# Mutating a minibinder against a TlpA family disulfide reductase

Our target was a TlpA family protein disulfide reductase from Burkholderiales.

Target sequence: MGAAWAWWRLQPHAAEAAHQGGGVFFDLAFETPAGEVLAAADFRGQPLLLNFWATWCPPCIAELPLLNAFFAEQRARGWQVLGLAVDQTPAVRRFLERSPVDFPIGMAGLKGTDLSRSLGNLAGGLPFTVVFSADGRVVHRKMGQIKPEDLRDWVAKPG

Starting binder sequence: DDDDDVLYRIDVRKKNGDTLEVIVRRKPPIVEILRNGRVATFAKNREEAIRDAKYIAYHFLEEDEDDDDDKITIKREDDHLIIIVQ

A model of the two together, with the target as the first chain:
């Protein structure tokens, strides 16, 4: 129950087995590009926009300014944004040095596609966005590049 | 494979044996990357899809710190770009 259970809890994808849905996501932990621990549990209690992206993915990069503006505009209303990079850490660090964002970034690694599929990414492609309500339920999903009207709709229906 | 569905293809072969295949499909304009499994991105139109495919290939070439002595061979066909680093 002690160290082995804690170790499993901290592994990426470790909690995907019994509850394949929004609640299981919040039991996961990631590393930031700087190597710090980023616990998904810290995002409970308020709406969360989760975005899967990669530095090699042109439509992913194209939507980052829109997501950054959304974060700046909606954080006072309690909205959170988390980017999960399906990429290698050195590539993400180099990219963010040139093109920083204000919202947190976690490393999903090269197996991040499996995590996105567990959240309903049927095509397995990028970008993929999941919106969680404040109570942790998945309330919206978007495969492909986000448009401004998507964000307006999601703010209007936060679940 | 359905070659009639393929709009554009890029093949990259690196000196160390690493390869990348990027396939742009006509409907919808989908850019598929064949590197340790298939992953896809989506483009608004055919022009962007080809641009995205080239960007992905360029990004793959830049992942390694290449030696200035590396020789890059580029073969261009109508629907196919082949890049070999030797």
């Amino acid at each position: 129950m002690g160290a082995a259970w804690a170790w499993w809890r901290l592994q990426p994808h470790a909690a995907e087995a019994a509850h394949q849905g929004g609640g299981v996501f919040f039991d996961l932990a990631f590393e930031t590009p700087a190597g710090e621990v980023l616990a998904a549990a810290d995002f409970r209690g308020q709406p969360l926009l989760l975005n899967f992206w990669a530095t090699w993915c042109p439509p992913c990069i194209a939507e980052l300014p829109l997501l950054n503006a959304f974060f700046a505009e909606q954080r006072a209303r309690g909205w959170q944004v988390l980017g999960l990079a399906v990429d290698q850490t050195p590539a993400v660090r180099r990219f963010l040095e040139r093109s920083p964002v204000d919202f947190p970034i976690g490393m999903a690694g090269l197996k991040g596609t499996d995590l996105s599929r567990s959240l309903g990414n049927l095509a397995g492609g990028l970008p993929f966005t999941v919106v969680f309500s404040a109570d942790g339920r998945v309330v919206h999903r978007k495969m492909g590049q986000i448009k401004p009207e998507d964000l307006r709709d999601w703010v209007a229906k936060p679940g | 494979d359905d070659d009639d569905d393929v709009l554009y293809r890029i093949d990259v072969r690196k000196k160390n044996g690493d390869t990348l295949e990027v396939i742009v499909r006509r409907k919808p304009p989908i850019v598929e990357i064949l590197r340790n499994g298939r992953v896809a991105t989506f483009a608004k139109n055919r022009e962007e899809a080809i641009r995205d495919a080239k960007y992905i290939a360029y990004h793959f070439l830049e992942e390694d710190e290449d030696d200035d002595d590396d020789k890059i061979t580029i073969k261009r066909e109508d629907d196919h770009l082949i890049i070999i680093v030797q």

Nothing here was measured at the bench: every structure and every effect on binding was computed.

## 1. D52Y

We began with D52Y, which was predicted to associate with the target far more readily than the starting design. Asp52, in the binder's first helix, had rested against target Pro58, and tyrosine covered Pro59 too. An aromatic face probably suits these proline rings better than a carboxylate does.

Nearby, binder Thr41 traded contacts with target Cys57 and Pro59 for a hydrogen bond to the Leu126 backbone. Binder Phe42 met target Ala123, while binder Ile56 left Pro58. This mutant became the baseline.

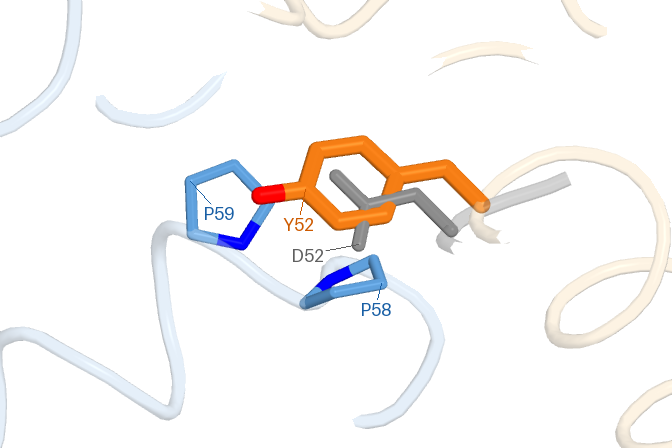
D52Y beside target Pro58 and Pro59, with the old side chain in gray, the new in orange and target residues in blue. Dashes in these pictures mark polar contacts in a single prediction; a bond that most other predictions lack is treated as absent in the text.

## 2. F42A

Next we examined F42A, and predicted binding was greatly diminished. Phe42, on the binder's fourth strand, had lain against target Ala123. With alanine, the complex could not be modeled reliably, suggesting that the ring supplied important nonpolar surface.

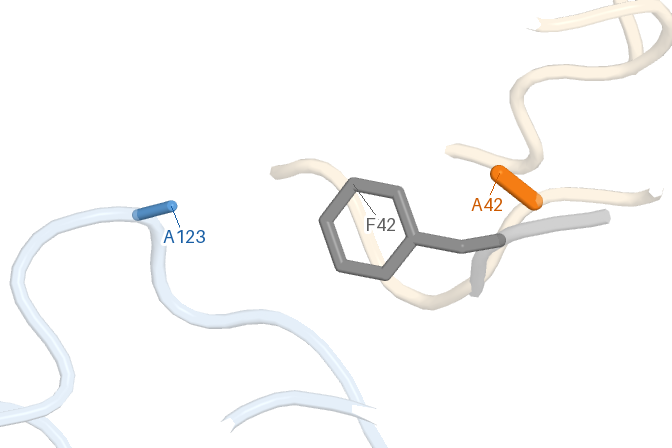
F42A near target Ala123.

## 3. A40I

A40I, on the same strand, appeared in the model to impair binding. Isoleucine kept alanine's backbone hydrogen bond to target Leu126 and added contacts with Ala123 and Gly125, but binder Phe42 lost its hold on Ala123. The branched side chain may have crowded a close approach between backbones.

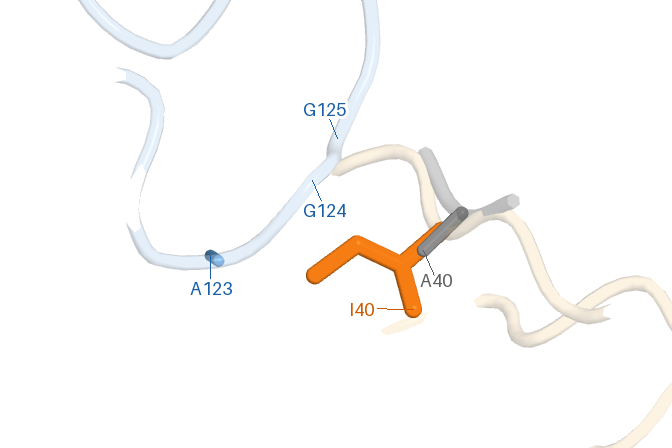
A40I with target Ala123, Gly124 and Gly125.

## 4. Y52F

For Y52F, computed binding was on par with the baseline. Phenylalanine covered target Pro58 and Pro59 just as tyrosine had, so the ring seemed to matter more than the hydroxyl. We kept tyrosine.

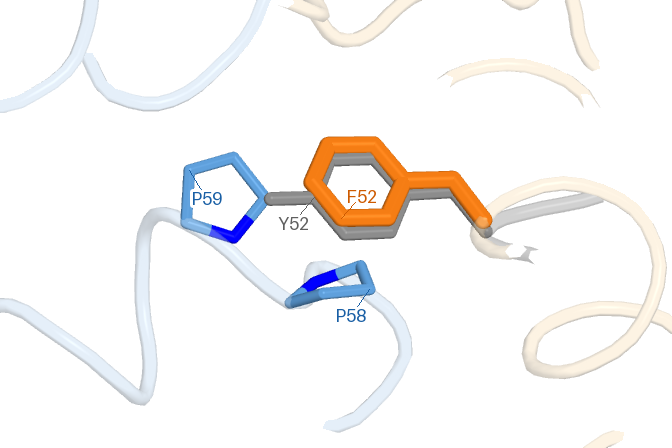
Y52F against target Pro58 and Pro59.

## 5. A40W

Our calculations indicated that A40W strongly disfavored complex formation. Where alanine had let the binder's strand hydrogen-bond to the backbone of target Leu126, tryptophan gave no dependable arrangement. There was probably no room for an indole.

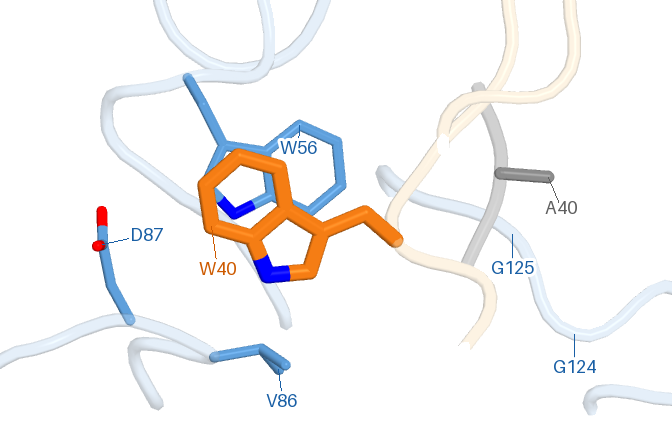
A40W laid onto the baseline's pose, among target Trp56, Val86, Asp87, Gly124 and Gly125.

## 6. I33L

The I33L mutant was predicted to associate far less readily than the baseline. Ile33, on the binder's third strand, had sat against target Trp56. With leucine the binder shifted, and the new side chain only grazed target Leu122 and Ala123. Binder Phe60 reached Trp56 instead, while binder Lys44 came near the target's similarly charged Lys147. Branching at the beta carbon favors strands, which may explain why swapping isomers mattered so much.

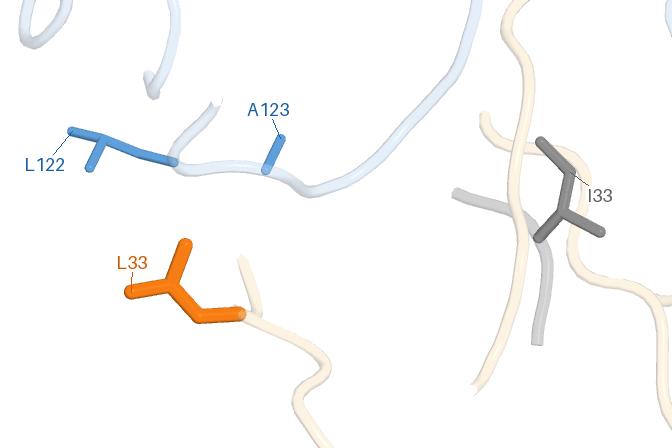
I33L near target Leu122 and Ala123, with the old binder laid onto the new pose.

## 7. T41R

When we examined T41R, expected binding fell sharply. Thr41, on the binder's fourth strand, had hydrogen-bonded to the backbone of target Leu126. The arginine mutant could not be placed with any certainty, perhaps because a long, charged side chain did not fit where a compact hydroxyl-bearing one had.

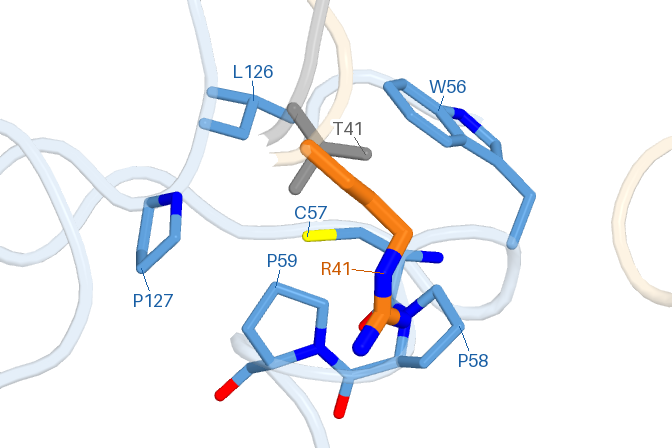
T41R laid onto the baseline's pose, near target Trp56, Cys57, Pro58, Pro59, Leu126 and Pro127.

## 8. I56W

Modeling I56W suggested severely impaired binding. Here the numbers coincide: Ile56, in the binder's first helix, had leaned on the target's Trp56. The mutant yielded no trustworthy complex, and a second indole may have been too bulky for this spot.

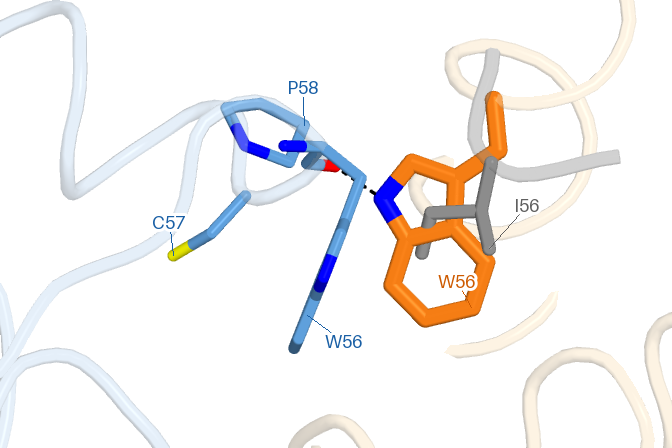
Binder mutation I56W beside target Trp56, Cys57 and Pro58.

## 9. Y52R

With Y52R, predicted binding was much weaker than the baseline's. The tyrosine ring over target Pro58 and Pro59 was gone, and no convincing binding mode emerged. Considering aspartate and arginine together, we inferred that this patch preferred an aromatic ring to either charge.

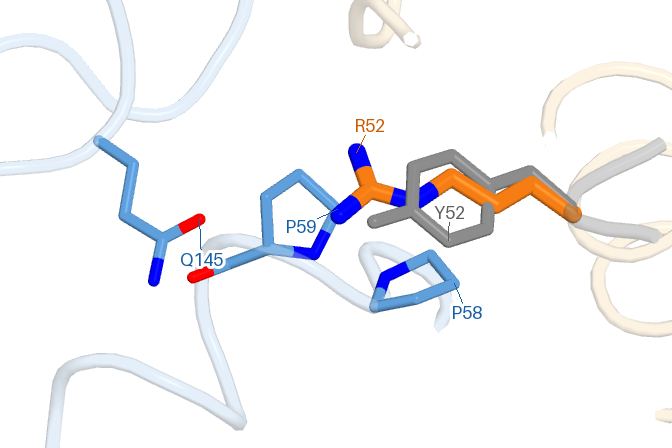
Y52R laid onto the baseline's pose, near target Pro58, Pro59 and Gln145.

## 10. N36H

The calculations found N36H roughly neutral toward complex formation. Asn36, in a binder loop, had only brushed target Leu110, and histidine made no lasting contact. Binder Arg38 also ceased to sit near target Arg117, without evident benefit. The loop position seemed peripheral, and asparagine stayed.

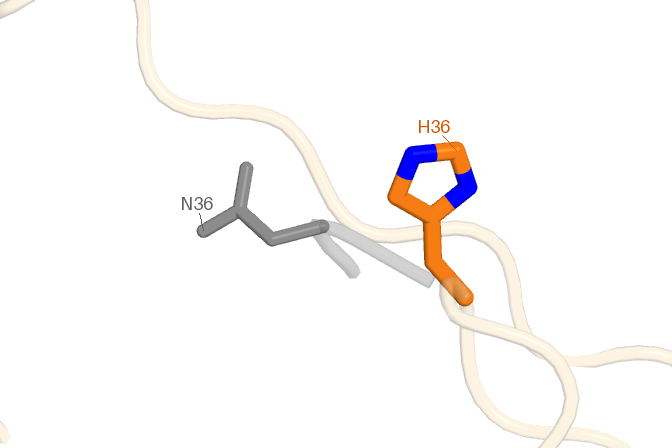
N36H, with the old binder laid onto the new pose and no target residue close enough to draw.

## 11. A40G

The A40G mutant was computed to associate far more readily than the baseline. Glycine preserved the backbone hydrogen bond to target Leu126. Meanwhile, binder Arg35 settled against target Trp56, as binder Ile33 and Val39 lost contact with it.

Recall that isoleucine and tryptophan had both fared worse than alanine here. Even a methyl group may have hindered the strand from nestling against the target's loop, although glycine's flexibility could also have helped. The new baseline carried D52Y/A40G.

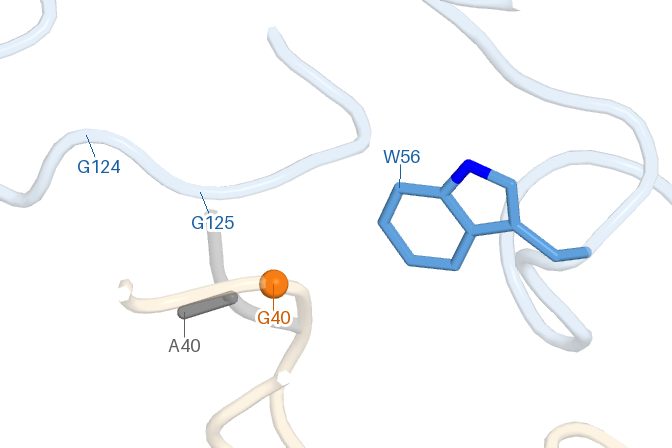
A40G with target Trp56, Gly124 and Gly125.

## 12. Y8F

We then examined Y8F, which diminished predicted binding. Neither tyrosine nor phenylalanine, on the binder's first strand, made sustained contact with the target, so the interface contacts did not explain this result.

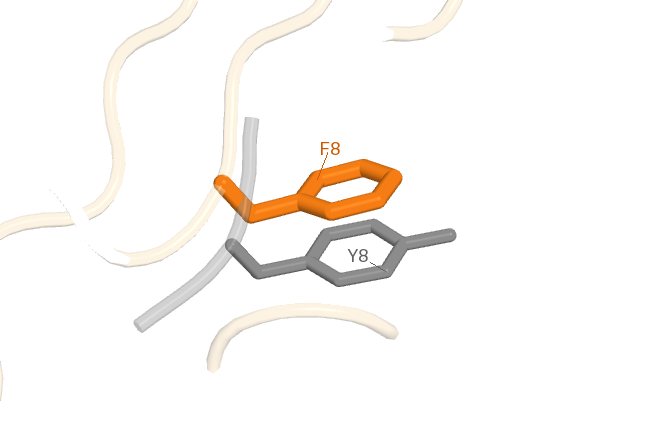
Y8F, with no target residue close enough to draw.

## 13. F42I

In the model, F42I appeared to impair binding. In this baseline, binder Phe42 spanned target Ala123 and Gly125. Isoleucine met target Met143 instead, and the binder changed position. Being hydrophobic was apparently not enough; a flat ring may lie better along this loop.

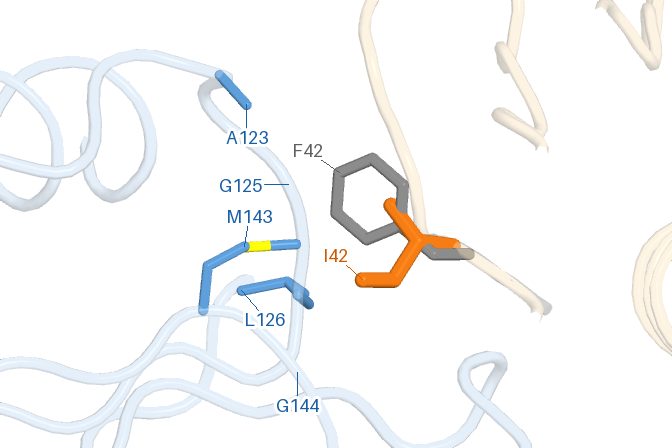
F42I among target Ala123, Gly125, Leu126, Met143 and Gly144.

## 14. F42S

For F42S, computed binding was far weaker than the baseline's. Serine gave up the ring's contacts with target Ala123 and Gly125 and came only marginally within reach of Pro59 and Leu126. Binder Val39 regained target Trp56, but that did not compensate. As with alanine, a small side chain probably left too much of the loop uncovered.

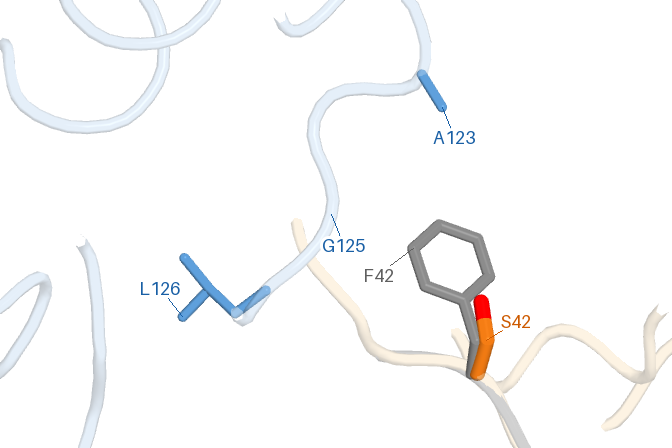
F42S with target Ala123, Gly125 and Leu126.

## 15. G40D

Our calculations indicated that G40D heavily disfavored complex formation. Glycine had hydrogen-bonded to target Leu126 backbone to backbone, whereas aspartate left the binder's placement unresolved. It likely brought both bulk and a hard-to-bury charge into a tight space.

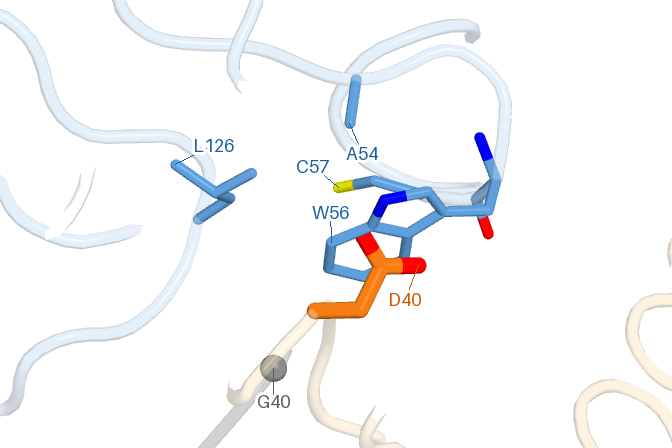
G40D laid onto the baseline's pose, near target Ala54, Trp56, Cys57 and Leu126.

## 16. E63R

The E63R mutant was predicted to associate about as readily as the baseline. Glu63, in the binder's first helix, had sat near target Asp87, a pairing of like charges. Arginine removed that pairing and hydrogen-bonded to target Gln88, but water may have blunted both effects. Glutamate stayed.

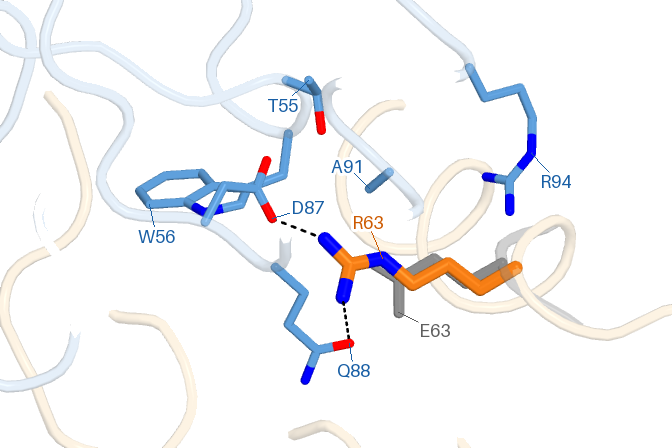
E63R with target Thr55, Trp56, Asp87, Gln88, Ala91 and Arg94.

## 17. E63T

Here we examined E63T, and modeled binding was essentially unaffected. Threonine also removed the negative charge near target Asp87, while making no persistent contact of its own. That repulsion therefore seemed to cost little, and the baseline stood.

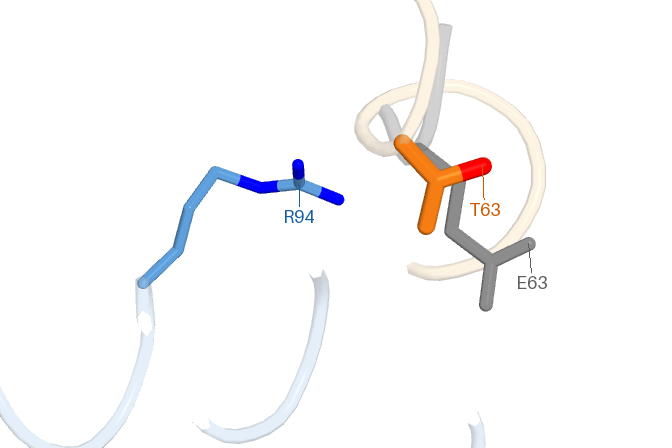
E63T near target Arg94.

## What this target wants from a binder

The best design was D52Y/A40G, predicted to bind far better than the start, with a confidently modeled interface.

Final binder sequence: DDDDDVLYRIDVRKKNGDTLEVIVRRKPPIVEILRNGRVGTFAKNREEAIRYAKYIAYHFLEEDEDDDDDKITIKREDDHLIIIVQ

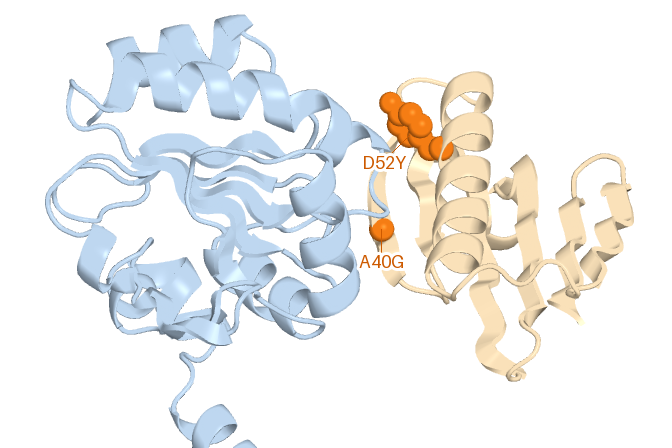
The final complex, with the target in pale blue, the binder in pale orange and the positions of D52Y/A40G marked by orange spheres.

So what did the predictions favor? First, a binder strand lying close along the target's loop from Ala123 to Leu126. That called for glycine at binder position 40 and compact Thr41, both hydrogen-bonded to the Leu126 backbone, followed by the ring of Phe42 over Ala123 and Gly125.

Second, they favored an aromatic residue at binder position 52, either tyrosine or phenylalanine, over target Pro58 and Pro59. Beside it, target Trp56 was surrounded by binder Arg35, Tyr55, Ile56 and His59, with the histidine also hydrogen-bonding to target Thr55. Of those binder residues, only Ile56 was mutated, so the others' importance was inferred from contacts alone.

The predictions argued against any side chain tried at binder position 40, charge at 52, arginine at 41, tryptophan at 56 and loss of the ring at 42. They also cautioned against assuming that conservative mutations such as I33L and Y8F are harmless, while changes at positions 36 and 63 made little difference.